The target, an NAD(P)-dependent oxidoreductase from Pseudomonadota: MRTIVFLGTGASTYIDVEAAERLGIRVRTVRGYGDRTIAEHAFALILASACHIAKMDRELRRGIWETPVGMELAGKRLGVIGTGGTGREVVKIAAAFGMEVVTWSRSAPPEDLPGTRVSLEELLATSDFVPLHLALNDATRGMLGRSQLEQMRPGAMLINVARAALVDEAALIDRLKSGHIAHAALDVFGQEPLPAGHPLTLLDNVTLTSHAAFKTREAMARLLSDGFDLLREDLRAVSRQST

The starting binder, a nanobody: QVQLQESGGGLVQAGGSLRLSCAASGGDSEIYQMAWFRQAPGKAREFAAGINLLLDSTDYEDSVKGRFTISRDNAKNTMYLQMNSLKPEDTAVYYCAALVIEEDRLTGGLGVAVYWGKGTQVTVSS

Modelled complex:
Amino acid sequence: MRTIVFLGTGASTYIDVEAAERLGIRVRTVRGYGDRTIAEHAFALILASACHIAKMDRELRRGIWETPVGMELAGKRLGVIGTGGTGREVVKIAAAFGMEVVTWSRSAPPEDLPGTRVSLEELLATSDFVPLHLALNDATRGMLGRSQLEQMRPGAMLINVARAALVDEAALIDRLKSGHIAHAALDVFGQEPLPAGHPLTLLDNVTLTSHAAFKTREAMARLLSDGFDLLREDLRAVSRQST
Amino acid sequence: QVQLQESGGGLVQAGGSLRLSCAASGGDSEIYQMAWFRQAPGKAREFAAGINLLLDSTDYEDSVKGRFTISRDNAKNTMYLQMNSLKPEDTAVYYCAALVIEEDRLTGGLGVAVYWGKGTQVTVSS
């Protein structure tokens, strides 16, 4: 019996599913196992950026005591790019923080989703925080290029826990150096592991995590549980077929 | 590459007991769930008992619940199946399975791989 390989959300994006099936390899997808985990990590990055947590932690370890002025989330505009599973969880959490939520998506969002759907241009021009929650494909690659990053309101913050290739990295670094984008919080990078001395590691107005947004005990347990259920289902289907 | 080795199978009278062992070795991957499946002659492989190592929970197929107990010794990286009150219908080849989370650097996602042992025969006579 062939080993069943379960890939996370979006398996068809990363492998040739049709070729695998022709070889008798079952490709099953598990959806949503990481949605809440990733949404919580996005908010951890938002709060760490708004409160300068990573900066103060670095400075204290070097013996520097400074008390920077932070930002409250309440009353601020959160511009959520992408309203799939993770984006929906972000919108729910934002409501609990008293944030004003706007969203952009190519397709209509679920009707029960709070917040106001706006154009990408309005989202960029008016949002204090811009988290990305889109799948990477030919239509979304580089969608935040130099022009789009320049449309972000002065002082805005960008949060990327999705895919690095959604954003033009060189343009982002330029906007961070100029201070036009006040802060970026990034869990994903064009090259992973991130090389020593990478320009992003030299900026004081970034918060960096090492591609960890999906990785909690709970997300991993859900993935295993769902994968196990698919395995049992596939084995039962073989039994019925042989009857 | 995870390798699984079952032991403890054999012939036993109805009402008797056996203890199966599954030793896991090899690879850098962490095992997060282990299970026992069984295959009777002419039938498909079916779930018998499982242990989720992240949640510290166990699960049993209804036909073995109350008679079979799954456990693990973390120090030895070994899973056990205590089988009590055995019945002739418990006769099968018993397979150990391990579910491993694998990270895919190209996709940035997680996947699950399933590894199987070679099986151990359990025969329960009337």

The nanobody sits against a helical stretch of the target that presents M220, L223, L224, F228 and L231, while its CDR3 reaches toward the target's F6 strand and nearby loops. Numbering is sequential along each chain, with no antibody scheme. All structures and all verdicts on binding here come from computation, and none from experiment. Each variant makes replacements in the incumbent, the best nanobody so far.

## Variant 1: L54->Y

In CDR2, L54 rests on target M220, A221 and L224 and makes a backbone hydrogen bond to R217. Tyrosine is predicted to destabilize the complex. It touches target R217 and A221 but loses the other contacts, suggesting that the ring fits this hydrophobic patch less well.

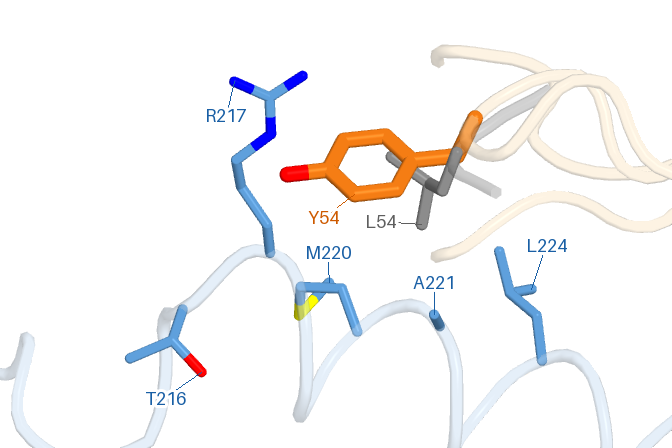
L54->Y beside target R217, M220, A221 and L224, with the old side chain gray, the new one orange and target residues blue. The close-ups each come from a single predicted structure, whose polar contacts are dashed; the text goes by what most predictions agree on, which may be fewer bonds.

## Variant 2: G111->N + A113->G

In CDR3, G111 grazes target F6, L7 and L223, and A113 grazes I4. The prediction is essentially unchanged, so the incumbent stays. N111 settles against target L7, a gain perhaps offset by losses elsewhere, including binder D59's salt bridge to target R232.

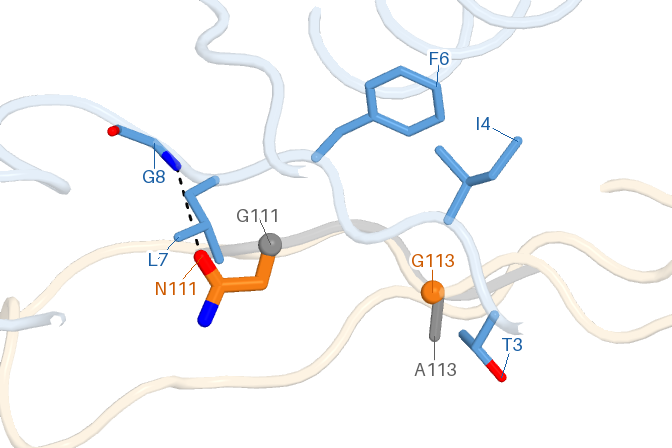
G111->N + A113->G near target I4, F6 and L7.

## Variant 3: Y32->I + T107->V

Y32 in CDR1 covers target M220 and L224, while T107 in CDR3 meets target Y14. This variant comes out far behind in the prediction. No reliable pose emerges, so contacts cannot tell us which replacement is responsible.

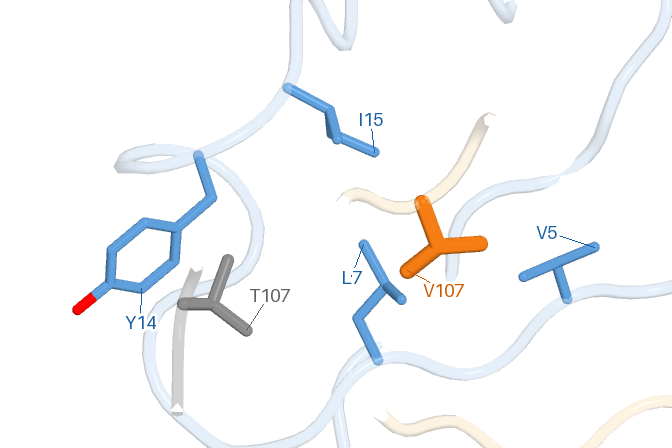
T107->V, laid onto the earlier design's pose, near target L7, Y14 and I15.

## Variant 4: G108->R + L110->P

G108 only brushes target H211 and F214, and L110 lies against target Y33, F214 and L223. The pair is predicted to stabilize the complex and is carried forward.

R108 forms a salt bridge with target E192 and backbone-mediated hydrogen bonds with F189 and H211. P110 keeps leucine's partners and adds a backbone hydrogen bond with target G8. A charged anchor and a stiffer loop could both help, apparently outweighing the lost salt bridges of binder D59 and E103.

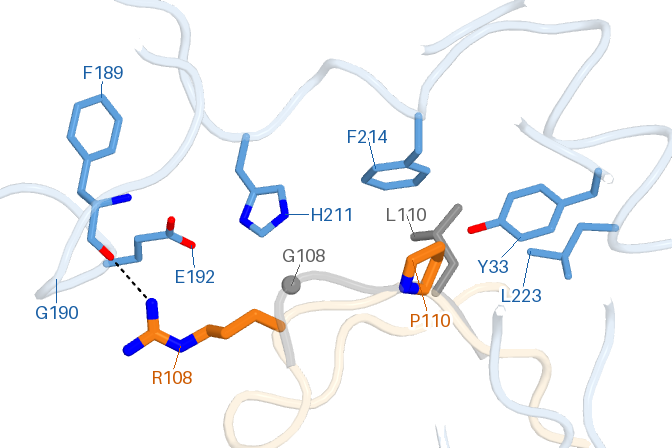
G108->R + L110->P among target Y33, F189, E192, H211 and F214.

## Variant 5: L99->M + G111->Y

L99 contacts target F228, and G111 skims target F6, L7 and G8. The variant comes out level in the prediction and is not kept. M99 extends to target F6 and G227, and Y111 to V5 and L7, while binder R108 loses its hydrogen bond to target H211. Extra contact alone does not seem to be enough.

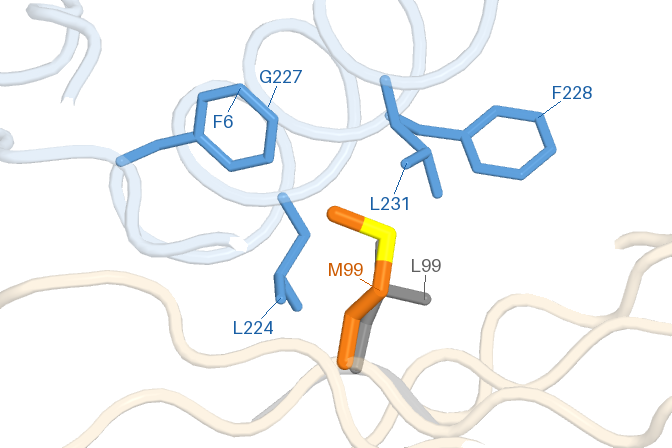
L99->M beside target F6, G227 and F228.

## Variant 6: Q33->I + V112->E

Binder Q33 lightly touches target L224 and F228. V112 pairs its backbone with target F6 and nestles among F6, L223 and L224. These replacements are predicted to destabilize the complex severely, leaving no dependable pose. Burying a carboxylate among hydrophobic residues is a plausible cause, although I33 may contribute.

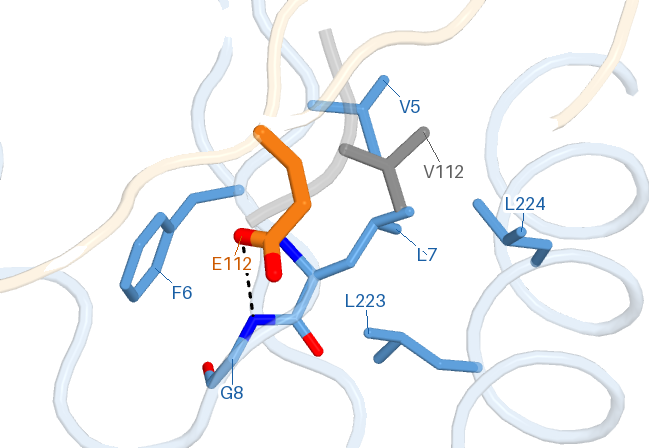
V112->E near target F6, L7, L223 and L224.

## Variant 7: E103->L

E103 now has no salt bridge and makes only glancing contact with target H211 and F214. Leucine comes out ahead in the prediction and joins the incumbent. It lies against both residues, whose rings probably suit a nonpolar neighbor better than an unpaired charge. Binder L54 also regains target L224.

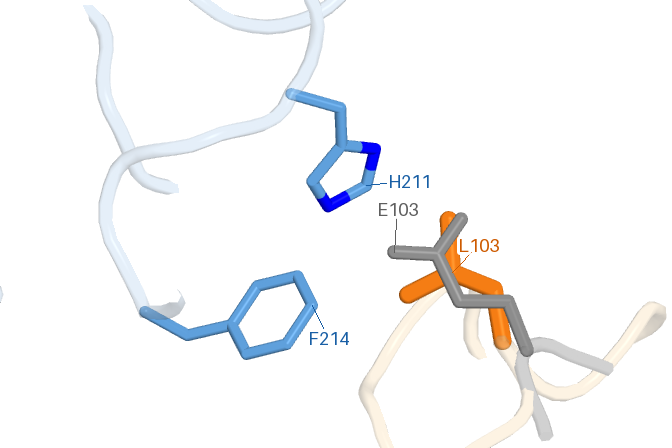
E103->L beside target H211 and F214.

## Variant 8: R108->L + V112->A

R108 holds target E192 and hydrogen-bonds to F189, G190 and H211. V112 now pairs with the target's V5 backbone and contacts L7, L223 and L224. The prediction puts this variant far behind. L108 shifts to target Y14 and I15, abandoning the polar network, and A112 reaches only target F6. Either loss could account for the drop.

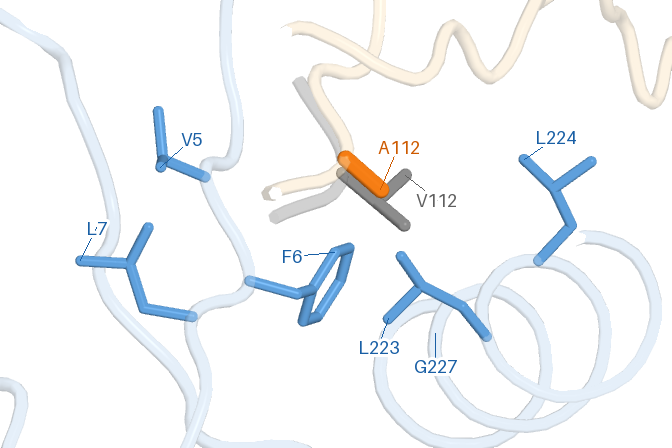
V112->A among target F6, L7, L223 and L224.

## Variant 9: L54->I + V112->T

L54 leans on target M220 and L224, while V112 links the target's strand to its helix. The combination is predicted to destabilize the complex. I54 keeps leucine's partners and adds target R217, whereas T112 trades target L7, L223 and L224 for F6. Threonine's hydroxyl may be unwelcome there, but its effect is not isolated.

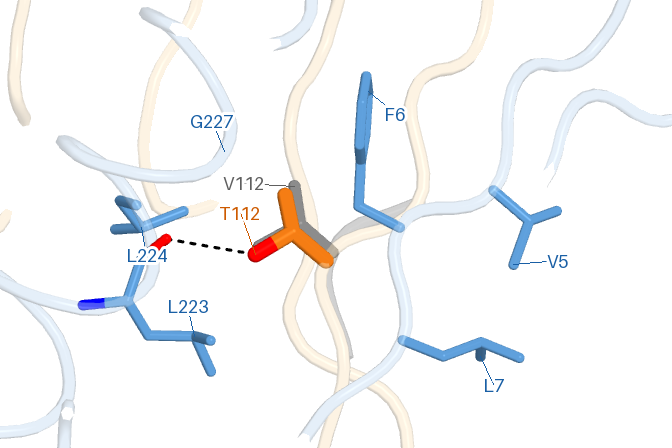
V112->T among target F6, L7, L223 and L224.

## Variant 10: L54->I + L99->V

L54 covers target M220 and L224, and L99 sits on target F228. With both beta-branched, the design falls far behind in the prediction. Each keeps its partners and adds to them, though binder F37 loses target L231. The contacts do not readily explain so large a drop.

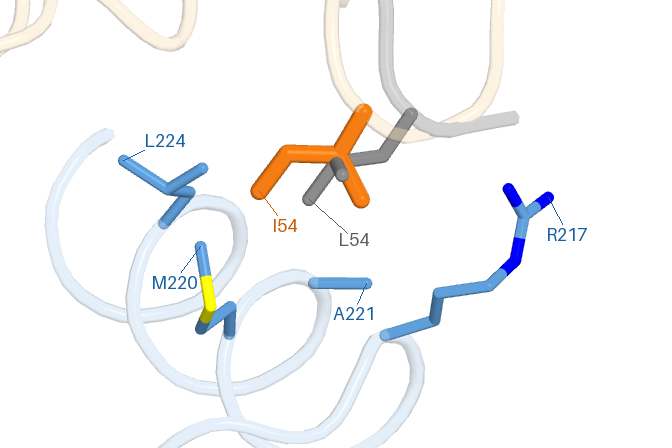
L54->I beside target R217, M220, A221 and L224.

## Variant 11: A113->R

A113 lies at the edge of the site, just reaching target R2 and T3. Predicted stability is about the same, and the incumbent stands. The arginine finds no lasting partner, which suggests that it points toward solvent.

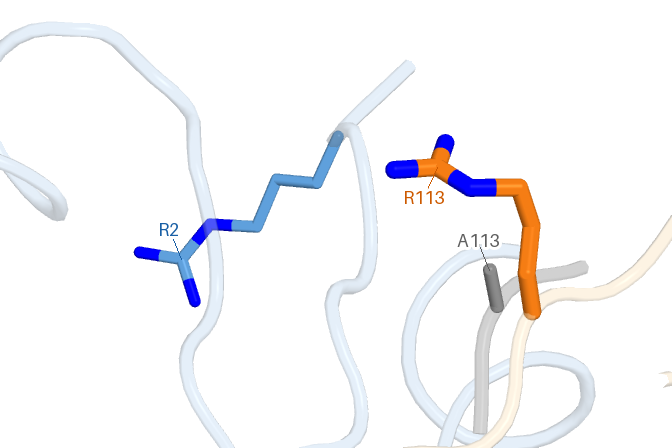
A113->R near target R2.

## Variant 12: E102->Y + G111->L + V112->A

E102 forms a salt bridge with target R2, G111 grazes target L7 and L223, and V112 fits against those two and L224. Together the replacements come out behind in the prediction. Y102 has no steady partner, L111 meets target V5 and L7, and A112 again lets go of the helix. The lost charge pair and missing valine probably outweigh the gains.

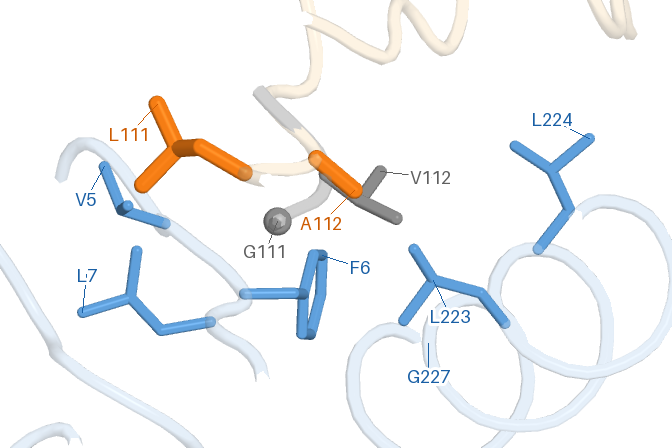
G111->L + V112->A near target V5, F6, L7 and L223.

## Variant 13: I101->W + T107->H

I101 rests on target M220, L223 and L224. T107 touches target Y14 and makes a backbone hydrogen bond to R163. This pair is predicted to destabilize the complex greatly. W101 exchanges target L224 for F214, and H107 merely brushes target E192. Binder L103 and R108 also lose contacts, as though the bulkier residues displace the loop.

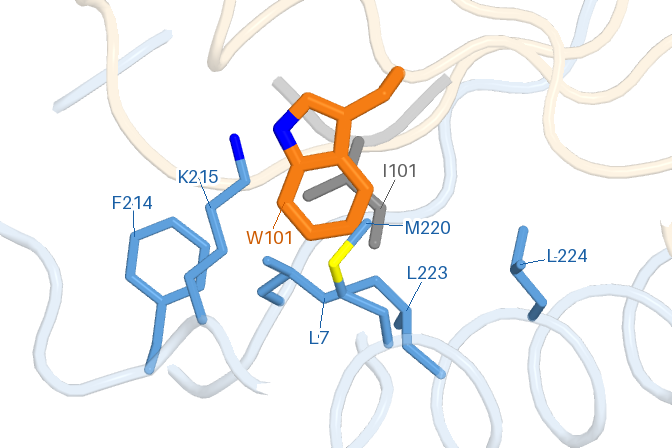
I101->W among target F214, M220, L223 and L224.

## Variant 14: V114->G

V114 pairs its backbone with target T3 and lays its side chain on target L231. Glycine comes out far behind in the prediction. Both interactions disappear, and binder F37 loses target L231 too. Valine likely supplies hydrophobic cover while favoring the extended backbone needed for pairing.

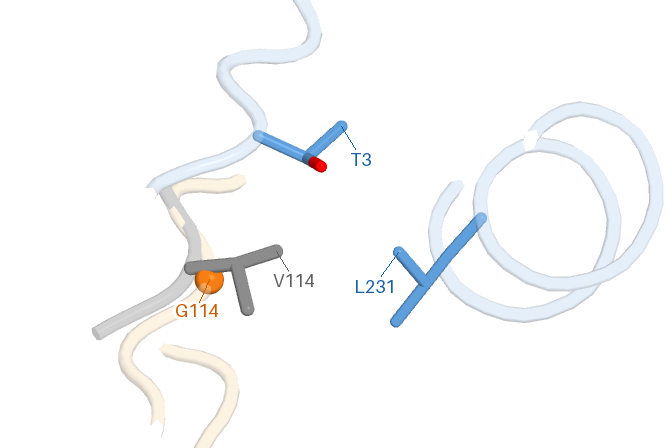
V114->G beside target T3 and L231.

## Variant 15: L99->Y

The incumbent's L99 abuts target F228. Tyrosine here is predicted to destabilize the complex strongly. It retains target F228 and reaches L231, but binder F37 and L54 lose target L231 and L224, respectively. Since flexible methionine is tolerated in variant 5, the rigid, polar-tipped ring may be crowding its neighbors.

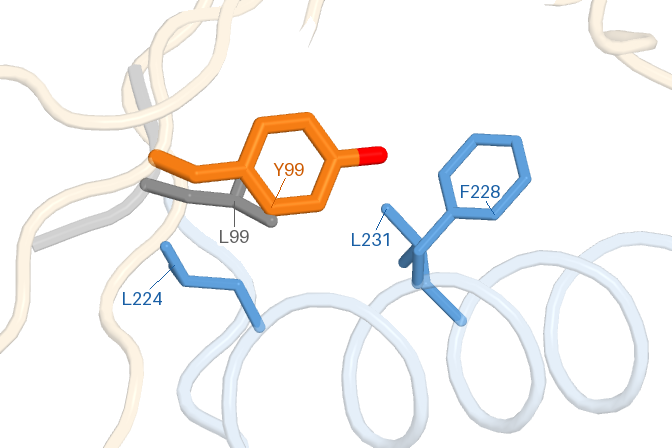
L99->Y beside target L224, F228 and L231.

## Variant 16: Y32->L + G109->E

Y32 spans target M220 and L224, while G109 scarcely reaches target R163. The prediction puts this variant ahead, making it the incumbent. E109 forms a salt bridge with target R163, L32 retains target L224, and binder V114 gains target I4 and F6. The new charge pair is an attractive explanation, but neither replacement is tested alone.

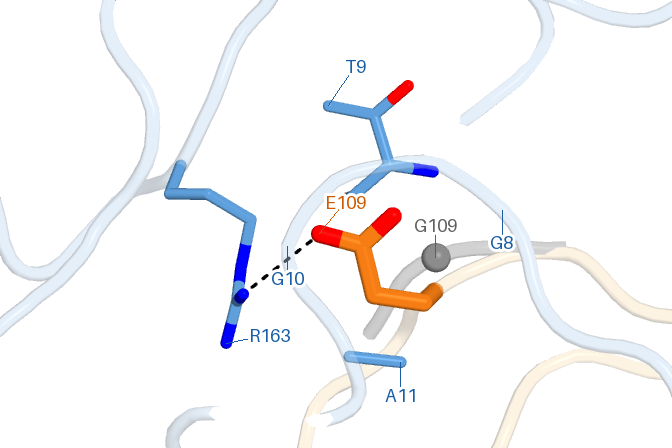
G109->E near target G8, T9, G10 and R163.

## Variant 17: Q33->M + T58->I + A113->R

Binder Q33 skims target L224 and F228, T58 has no steady target contact, and A113 grazes target I4 and V5. The trio is predicted to stabilize the complex and is kept. M33 lies against target L224 and F228, while I58 and R113 find no lasting partner. With R113 neutral on its own earlier, methionine's nonpolar fit is the likeliest contributor, though an indirect effect of I58 remains possible.

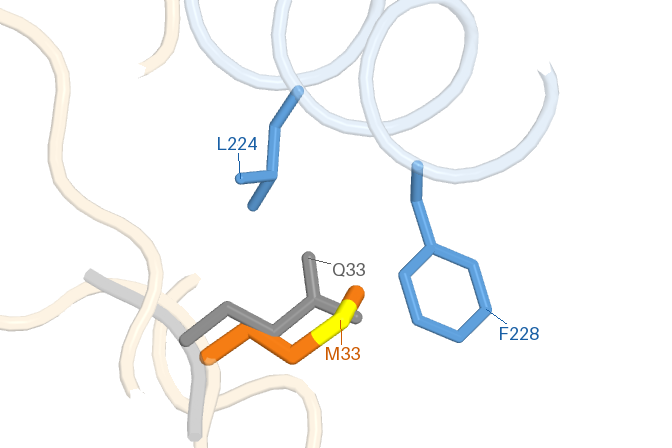
Q33->M beside target L224 and F228.

## The resulting design

Variant 17 is the best overall and comes out far ahead of the start in the prediction, with a confidently modelled interface. It carries Y32->L + Q33->M + T58->I + E103->L + G108->R + G109->E + L110->P + A113->R.

Its sequence: QVQLQESGGGLVQAGGSLRLSCAASGGDSEILMMAWFRQAPGKAREFAAGINLLLDSIDYEDSVKGRFTISRDNAKNTMYLQMNSLKPEDTAVYYCAALVIELDRLTREPGVRVYWGKGTQVTVSS

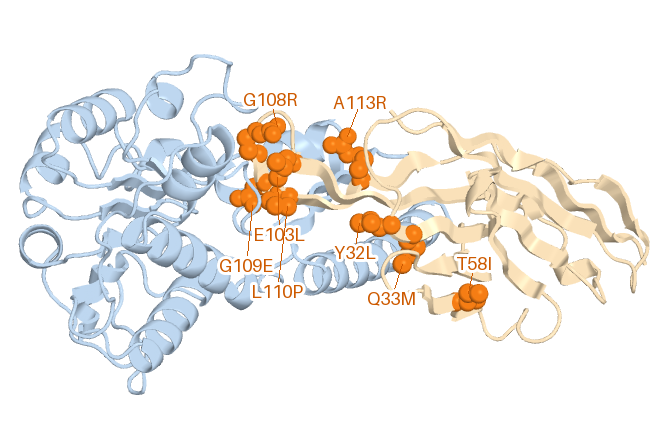
The whole final complex, with the target pale blue, the binder pale orange and side chains that differ from the start as orange spheres.

## What this target wants

Along the target helix from M220 to L235, the predictions favor medium-sized nonpolar side chains in the binder's loops: L32, M33, L54, L99 and I101, flanked by framework F37, F47 and W116. They also favor valine at binder positions 112 and 114, where the chain runs beside the target's F6 strand and the side chains reach the helix.

Toward the target's loops, the favored chemistry is mixed. Binder L103 covers target H211 and F214, binder P110 lies on target Y33 and F214, and binder R108 and E109 complement the charges of target E192 and R163. Binder positions 111 and 113 appear permissive but offer little.

The predictions argue against tyrosine at binder position 54 or 99 and glycine at 114. Less certainly, because these replacements come in combinations, they disfavor a smaller, polar or charged residue at 112, beta-branching at 54 or 99, tryptophan at 101, and giving up T107 or R108.